# Design review: a nanobody against phosphocarrier protein HPr

The target is phosphocarrier protein HPr from *Aquisphaera*, possibly a single domain of it.

Target sequence: METRVDADAECPAPVARREVTIVNAYGLHMRPSTRFVKLAGTFRSDVWVDFRGARANGKSLLEMTCLGAEHGTSLEIEAKGPDAEQAVAALAELVAAGFHMDDENS

Starting nanobody (VHH), numbered sequentially rather than by an antibody scheme: QVQLAESGGGLVQPGGSLRLSCSASGGTFRIYFAGWYRQAPGKQRELVASIFNLKSYFTNYADSVKGRFTISRDNVEKRVYLEMNNLKPEDTAVYYCNAEANFRDYWGQGTQVTVSS

Structure prediction before any mutation:
Amino acid sequence: METRVDADAECPAPVARREVTIVNAYGLHMRPSTRFVKLAGTFRSDVWVDFRGARANGKSLLEMTCLGAEHGTSLEIEAKGPDAEQAVAALAELVAAGFHMDDENS
Amino acid sequence: QVQLAESGGGLVQPGGSLRLSCSASGGTFRIYFAGWYRQAPGKQRELVASIFNLKSYFTNYADSVKGRFTISRDNVEKRVYLEMNNLKPEDTAVYYCNAEANFRDYWGQGTQVTVSS
Repeated sequence: METRVDADAECPAPVARREVTIVNAYGLHMRPSTRFVKLAGTFRSDVWVDFRGARANGKSLLEMTCLGAEHGTSLEIEAKGPDAEQAVAALAELVAAGFHMDDENS
Repeated sequence: QVQLAESGGGLVQPGGSLRLSCSASGGTFRIYFAGWYRQAPGKQRELVASIFNLKSYFTNYADSVKGRFTISRDNVEKRVYLEMNNLKPEDTAVYYCNAEANFRDYWGQGTQVTVSS
């Protein structure tokens, strides 16, 4: 089977994926994106975010802000590298916590 | 304005220990991210340790310091610490405190750590 040969030839770094929903009122603007990018930058893995067919480098503030994801919409976080599972878990937690935007309003 | 000040650097022998402290001043702010970076002569600045305010504090370490360095926070006094044990000559660098507060990055002036016999 050609698929088996392709799988053997691609003994790749670990990949993890997680779907998350934007829960903060104003969505993925510059401030939430800043926190996402800062956290993503602490991981060795490459990080990408997919939204409505667009793909952003999760370590690029400009690309993340340009996704324009709104409240109530879903993103897919993908990481590839030695700490990929830890990266998606931490980033998903940040998104689920609304990027802690409400903590700053108090 | 938030201002960061590092202390605790100095000269130490291989195998020794130091504790770096970073204090944040300039009003009442919540520090969401804190980290320690270092830069040796002729090298690029690298992340040494970080702590994020997630559900529980999430910590991350450079591979070269795992098991020897510990980052921690004191929420009451707005301080961040780096406990450095079993120091090696390759740990010699200027160590910088970095923090995110109110969606802005802040950096300290740096403190020199020298590990030499």

All structures and outcomes described here are predictions from a structural model, and none has been verified by measurement.

## Variant 1

Carrying Asn53→Thr + Asp105→Val, the binder forms a predicted interaction far weaker than that of the starting design, which remains the baseline. Originally, Asn53 in CDR2 makes a backbone hydrogen bond with target His100, and Asp105 in CDR3 forms a salt bridge with target Lys38. Valine cannot supply that charge, but the variant has no reliable modelled placement, and neither replacement can be blamed alone.

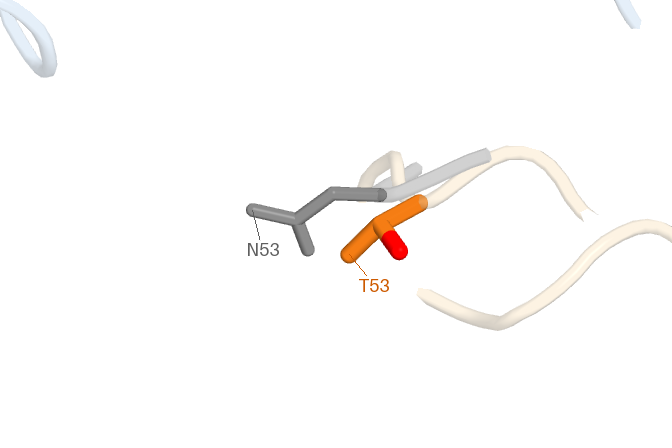
Asn53→Thr, with the old side chain gray and the new one orange; target residues, otherwise blue, are too distant to be drawn. These views use one predicted model apiece and draw its polar contacts as dashes; some don't hold up in repeat predictions, and the text doesn't count them.

## Variant 2

Consider Phe52→Leu, which tends to worsen predicted binding. In CDR2, Phe52 rests against Lys38 and Leu39 on a target helix, whereas leucine reaches only Leu39. Neighboring contacts also rearrange, and binder Asn53 loses its bond to target His100. The broad ring probably covers this helical surface better than a smaller, branched side chain. Phe52 stays.

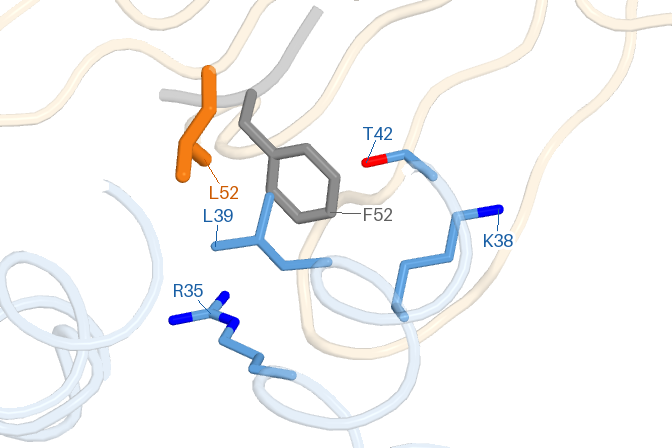
Phe52→Leu beside target Arg35, Lys38, Leu39 and Thr42.

## Variant 3

Adding Phe103→Glu to the binder should make binding much weaker. The CDR3 phenylalanine lies against target Arg31, Arg35, Met101 and Glu104, spanning a helix and a loop. With glutamate, no dependable complex emerges. The arginines might seem to invite an acid, but they also offer flat groups and long carbon chains, which a ring probably exploits. The replacement is dropped.

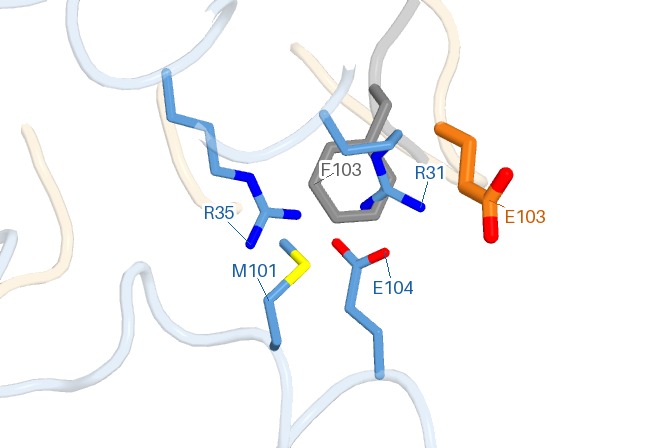
Phe103→Glu with target Arg31, Arg35, Met101 and Glu104.

## Variant 4

When Phe103→Leu + Asp105→Thr is introduced into the baseline, predicted binding declines sharply. CDR3 gives up both its ring against the target arginines and its charge opposite target Lys38. Either loss could matter, and the binder's position becomes too uncertain to read new contacts. Neither replacement is kept.

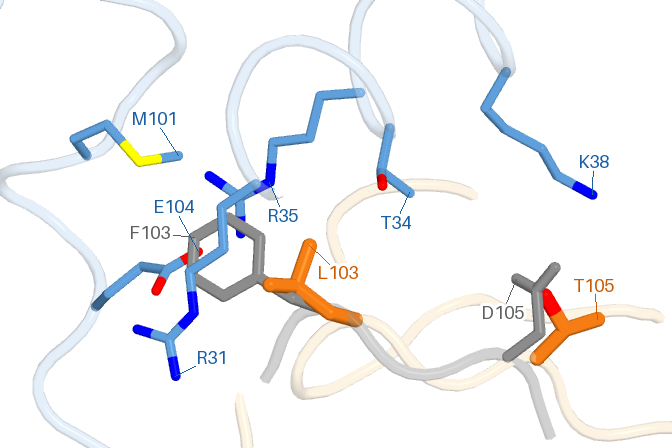
Phe103→Leu + Asp105→Thr near target Arg31, Arg35, Lys38 and Met101.

## Variant 5

With Leu54→Gly, the binder's modelled interaction roughly matches that of the baseline. Leu54 in CDR2 sits against Ala90, Glu93 and Leu94 on a target helix. Glycine only grazes target Glu93 and His100, and binder Asn53 loses its backbone hydrogen bond. The contacts do not explain why these losses cost so little. The baseline keeps leucine.

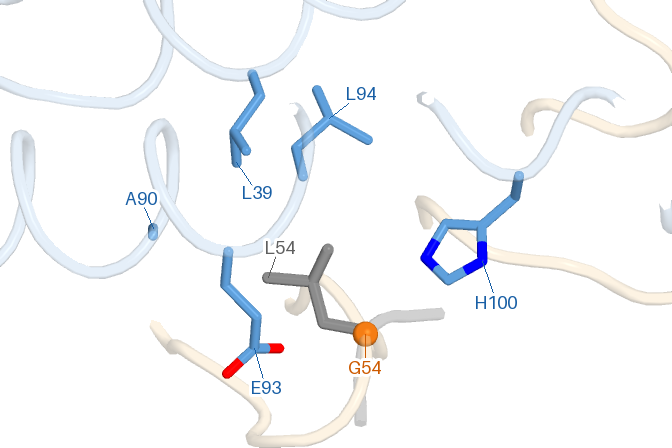
Leu54→Gly with target Leu39, Ala90, Glu93, Leu94 and His100.

## Variant 6

Consider Phe103→Tyr, which tends to improve predicted binding. The ring still meets target Arg31, Arg35 and Met101, and now touches Asp102 and Asn105 in place of Glu104. Tyrosine also hydrogen bonds to both the backbone and side chain of target Asp102. These polar additions plausibly outweigh the lost salt bridge between binder Arg30 and target Asp103. This variant becomes the baseline.

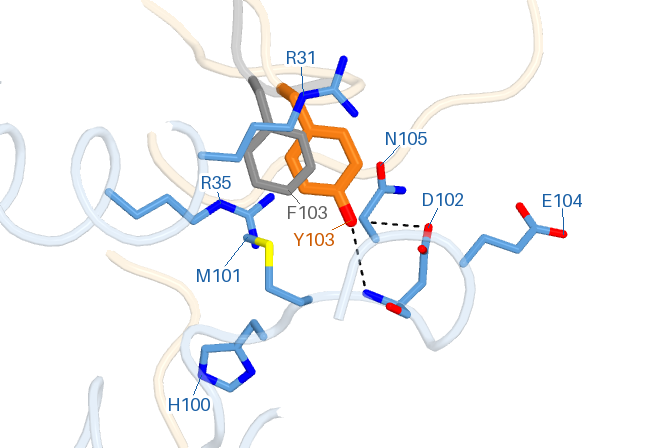
Phe103→Tyr among target Arg31, Arg35, Met101, Asp102 and Asn105.

## Variant 7

Adding Tyr32→Phe should make little difference to binding. Either ring at this CDR1 position contacts target Arg35, Leu94 and His100, suggesting that the hydroxyl is dispensable. Elsewhere, binder Tyr103 loses its side-chain bond to target Asp102 and its contact with Asn105, at no evident cost. The baseline is unchanged.

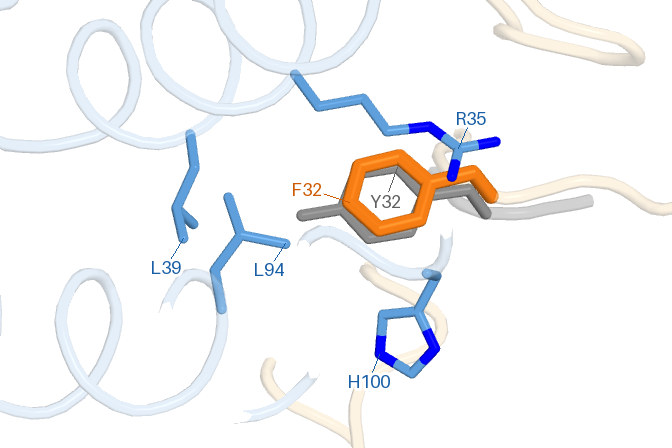
Tyr32→Phe beside target Arg35, Leu39, Leu94 and His100.

## Variant 8

When Tyr103→Asp enters the baseline, computed binding falls steeply, and no credible bound arrangement is found. Aspartate is too short to reproduce tyrosine's reach from target Arg31 and Arg35 to Met101 and Asp102. Its charge may also be unwelcome near the target's acidic run of Asp102, Asp103 and Glu104, as glutamate's may be in variant 3. Tyrosine stays.

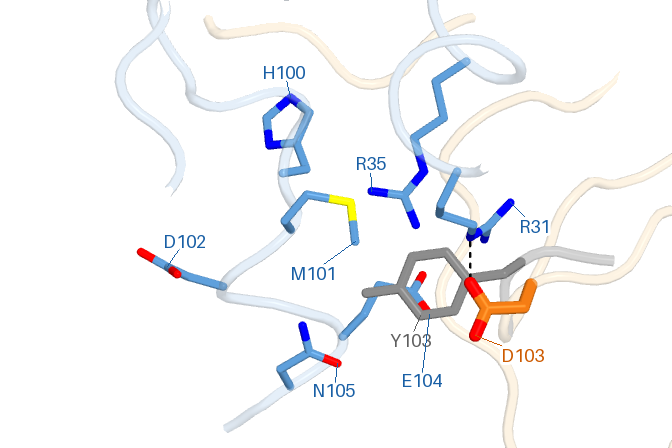
Tyr103→Asp with target Arg31, Arg35, Met101, Asp102 and Glu104.

## Variant 9

Carrying Tyr32→Lys + Phe58→Gly, the binder is predicted to interact far more weakly than the baseline does. Lys32 keeps contact with target Arg35, a like charge, but loses Leu94 and His100. In CDR2, Gly58 gives up the phenylalanine's contacts with target Leu39 and Phe43. The binder shifts, and its Phe52 leaves target Lys38 and Thr42. Removing both rings probably undermines the fit, though their shares cannot be separated. The pair is discarded.

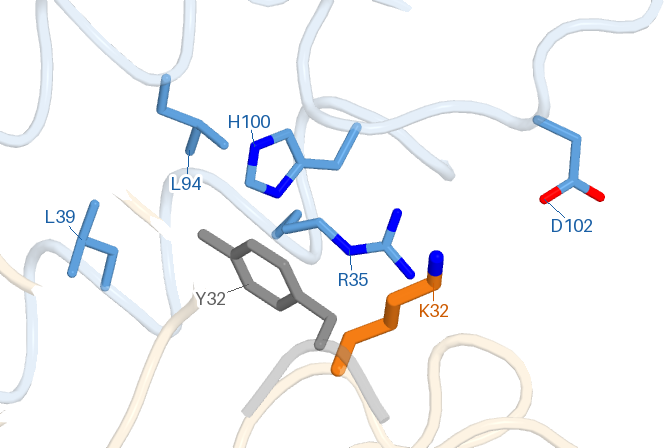
Tyr32→Lys near target Arg35, Leu39, Leu94 and His100.

## Variant 10

Consider Tyr32→Phe + Ser50→Pro, which is expected to improve binding. Phe32 preserves the contacts with target Arg35, Leu94 and His100. In CDR2, Pro50 settles against target Thr42, which serine only brushes. Binder Leu54 gains contact with target Leu39 and Glu93, and binder Ser56 gains a backbone hydrogen bond to Glu93, although Phe58 and Tyr103 shed some target contacts.

Because Tyr32→Phe alone is neutral on the same baseline, proline is the likely source of the gain, perhaps by shaping CDR2 as well as adding nonpolar contact. Both replacements are carried forward.

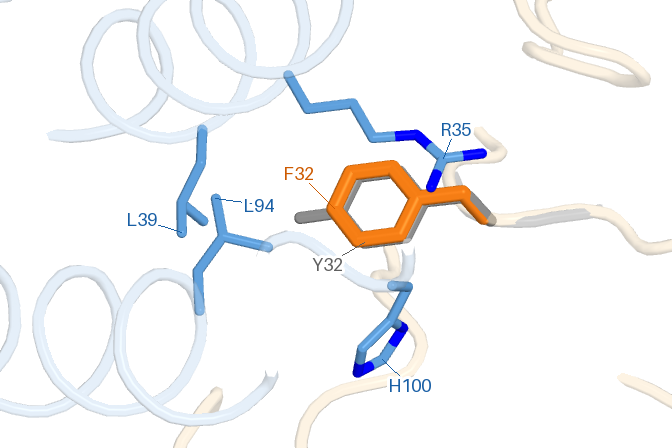
Tyr32→Phe with target Arg35, Leu39, Leu94 and His100.

## Variant 11

Adding Phe32→Ile + Tyr103→Trp should weaken binding. Ile32 touches target Arg35 and His100 but falls short of Leu94. Trp103 retains target Arg31, Arg35 and Met101, trading the hydrogen bond with the Asp102 backbone for one with Glu104. Either change could be responsible, and a regained salt bridge from binder Asp105 to target Lys38 does not compensate. The baseline stands.

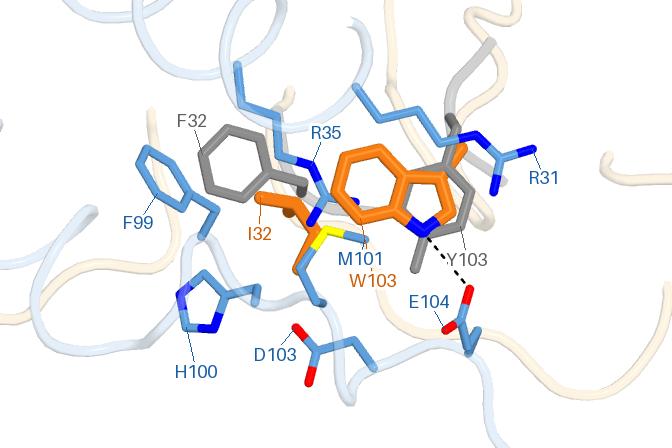
Phe32→Ile + Tyr103→Trp near target Arg31, Arg35, His100, Met101 and Glu104.

## Variant 12

When Phe32→Ile + Phe33→Met is introduced into CDR1, predicted binding declines. Ile32 again misses target Leu94, while Met33 keeps the old contact with target Lys38 and adds Arg35. New hydrogen bonds elsewhere do not rescue the variant. The missing Leu94 contact is a plausible cause shared with variant 11, but isoleucine is not tested alone. Both phenylalanines stay.

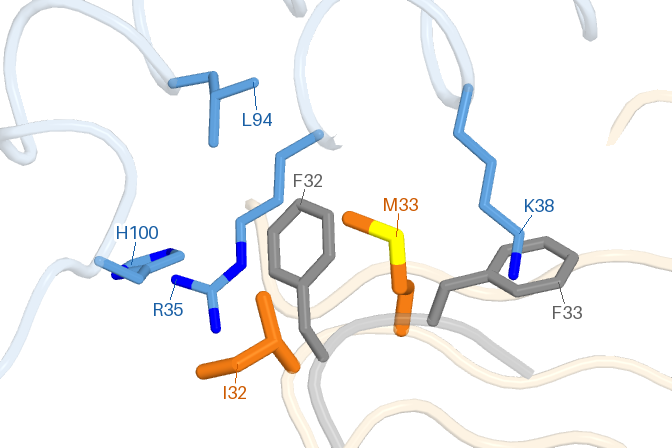
Phe32→Ile + Phe33→Met with target Arg35, Lys38, Leu94 and His100.

## Variant 13

Bearing Tyr103→Val, the binder forms a weaker modelled interaction than the baseline. Valine touches only target Arg31, losing Arg35, Met101 and the hydrogen bond to the Asp102 backbone, although binder Asp105 again pairs with target Lys38. Being hydrophobic is apparently not enough here without the reach of a ring. The replacement is not retained.

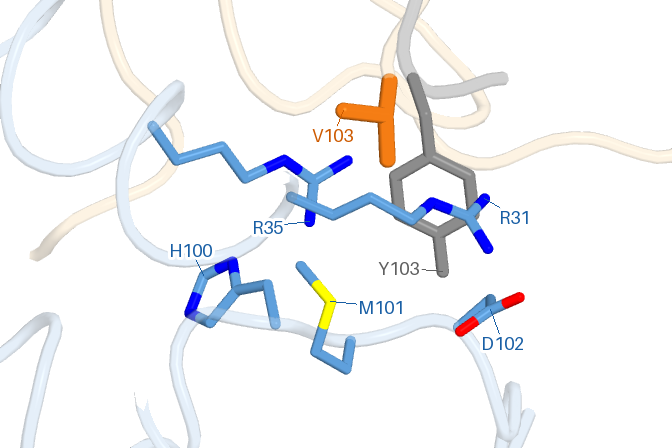
Tyr103→Val beside target Arg31, Arg35, Met101 and Asp102.

## Variant 14

Consider the reversion Tyr103→Phe, which tends to leave predicted binding alone. The ring keeps target Arg31, Arg35 and Met101. The bond to target Asp102 disappears, but binder Phe103 and Arg30 both pick up contact with target Asp103. Read alongside variant 6, this suggests that the ring is the consistent contributor and the hydroxyl's value depends on the surrounding design. The baseline keeps tyrosine.

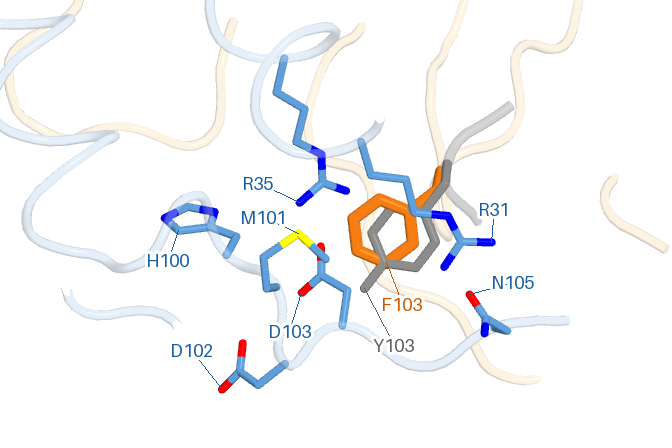
Tyr103→Phe among target Arg31, Arg35, Met101, Asp102 and Asp103.

## Variant 15

Adding Arg30→Tyr + Phe58→Leu should make binding tighter. In CDR1, Arg30 only skims target Asp102, whereas Tyr30 lies against target His100 and hydrogen bonds to it. Binder position 58 has no persistent target contact before or after. Binder Ser56 gains a hydrogen bond to the target's Ala89 backbone, and Tyr103 recovers its side-chain bond to target Asp102 and its contact with Asn105.

The contacts point toward Tyr30, but no variant isolates it, and Leu58 could act indirectly. Both join the baseline.

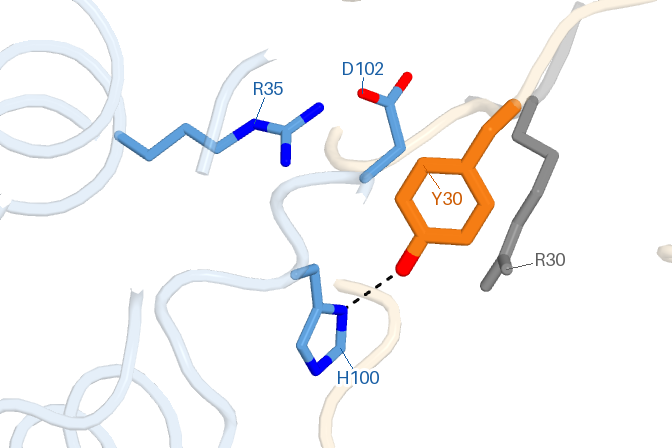
Arg30→Tyr with target Arg35, His100 and Asp102.

## Variant 16

When Asn98→Arg is introduced into CDR3, predicted binding holds steady. Asparagine makes only marginal contact with target Lys38, and arginine places a positive charge close to it. Meanwhile, binder Glu100 gains a salt bridge with that lysine and packing against target Arg35, which may offset the repulsion. Asn98 is retained.

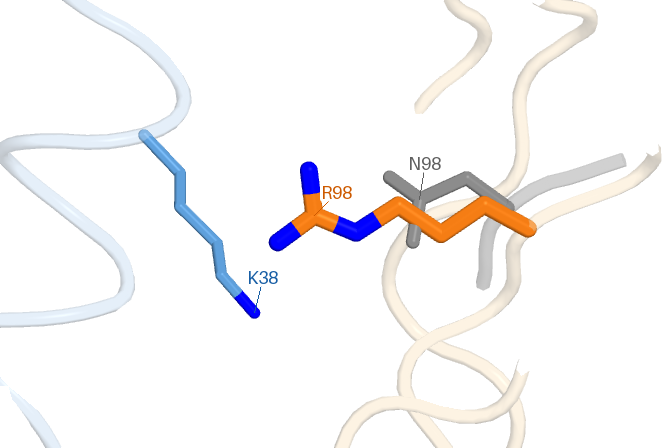
Asn98→Arg beside target Lys38.

## Variant 17

Carrying Leu54→Thr, the binder has a computed interaction far weaker than the baseline's. Leucine nestles against target Leu39, Glu93 and Leu94, while threonine merely grazes His100. Binder Tyr30 also moves from target His100 to Asp103 and Glu104, and binder Phe52 loses target Lys38.

Since glycine is tolerated in variant 5, lost bulk alone is an incomplete explanation. Threonine's polar, branched side chain may disturb the loop, or this baseline may rely more on leucine than the starting design does. Leu54 stays.

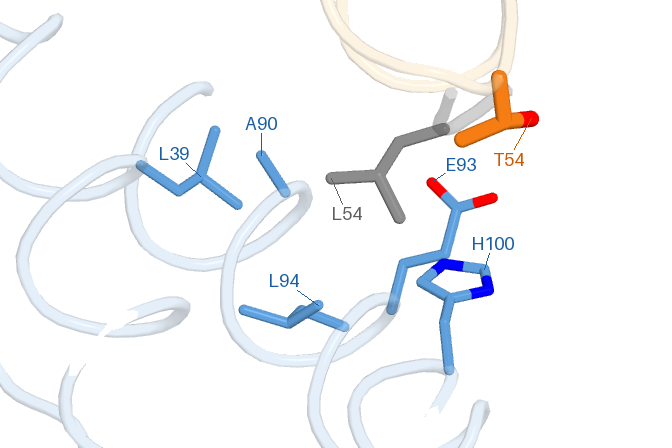
Leu54→Thr near target Leu39, Ala90, Glu93, Leu94 and His100.

## Variant 18

Consider Phe32→Asp + Tyr103→Asp, which is predicted to worsen binding greatly. Binder position 32 loses target Arg35 and Leu94, and position 103 keeps only a glancing contact with target Arg31. Binder Phe33 takes up target Arg35, Leu94 and His100, while binder Tyr30 loses its hold on that histidine. Neither aspartate forms a salt bridge with the arginines, again suggesting that charge cannot substitute for rings at these sites. Both are rejected.

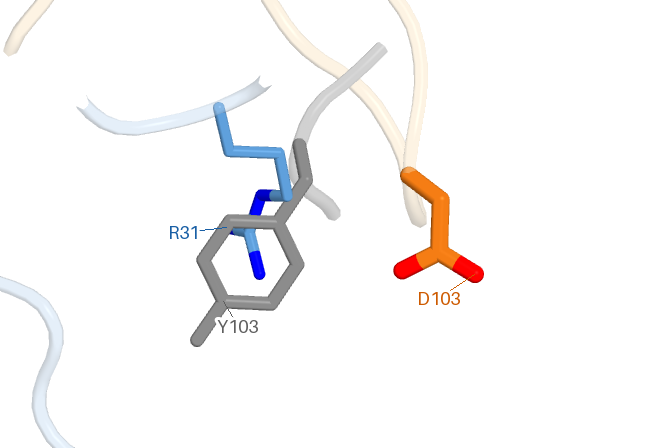
Tyr103→Asp near target Arg31, with the old binder superimposed on the new pose.

## Variant 19

Adding Phe33→Met + Tyr103→Gln should make binding weaker. Met33 preserves the contact with target Lys38, though binder Phe52 loses its own. Gln103 touches target Arg31 and Glu104 and makes backbone hydrogen bonds with them, but gives up Arg35, Met101, Asp102 and Asn105. Losing the tyrosine ring is a plausible cause, although methionine's effect is not isolated. The baseline is unchanged.

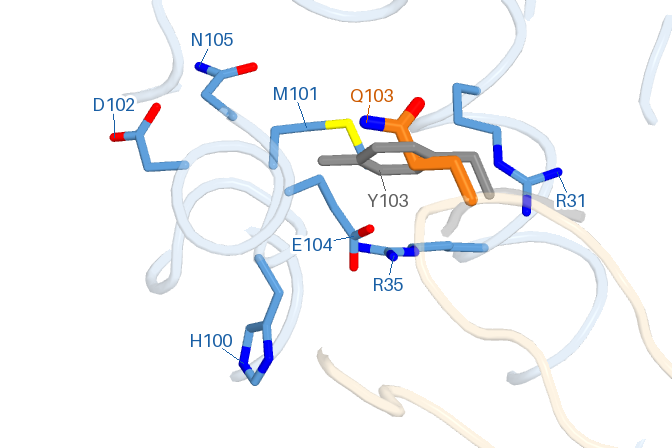
Tyr103→Gln with target Arg31, Arg35, Met101, Asp102 and Glu104.

## The resulting design

The best design is variant 15, predicted to bind far better than the start and modelled with a confident interface. It carries Arg30→Tyr + Tyr32→Phe + Ser50→Pro + Phe58→Leu + Phe103→Tyr.

Final sequence: QVQLAESGGGLVQPGGSLRLSCSASGGTFYIFFAGWYRQAPGKQRELVAPIFNLKSYLTNYADSVKGRFTISRDNVEKRVYLEMNNLKPEDTAVYYCNAEANYRDYWGQGTQVTVSS

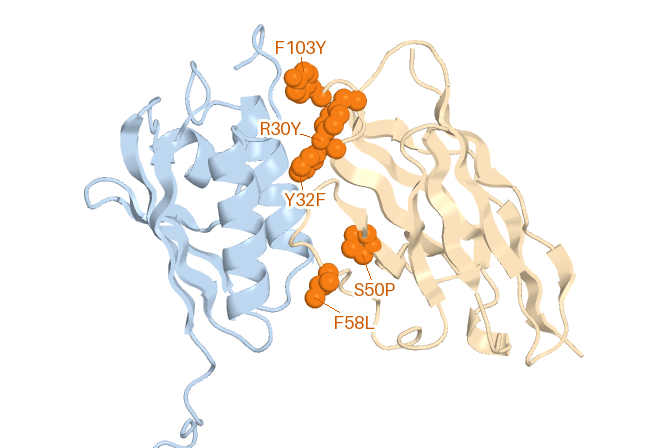
The whole final complex, with the target pale blue, the binder pale orange and side chains that differ from the start as orange spheres.

## What this target wants from a binder

The predictions most clearly favor tyrosine or phenylalanine at binder position 103, spanning target Arg31, Arg35 and Met101. Tyrosine adds hydrogen bonding to target Asp102 and does at least as well. In CDR1, they favor either ring at position 32, reaching target Arg35 and Leu94. Tyr30 against target His100 also looks useful, though it is tested only together with Leu58.

Along the target helices, the favored binder side chains are nonpolar: Pro50 against target Thr42, Phe52 across Lys38 and Leu39, and Leu54 against Leu39, Glu93 and Leu94. The final model also pairs binder Phe33 with target Lys38, binder Ser56 with target Ala89 and Glu93, and binder Tyr57 with target Leu39, Thr42 and Phe43. Salt bridges join binder Glu100 and Asp63 to target Arg35 and Arg44, respectively. None of these supporting residues is tested individually.

The predictions disfavor acids or valine at binder position 103, leucine at 52 and threonine at 54. Every variant that removes the ring at 32 also fares worse, always alongside another replacement. Although the target helix presents Arg31, Arg35 and Lys38, the predictions favor keeping aromatic rings against these residues over exchanging the rings for negative charges.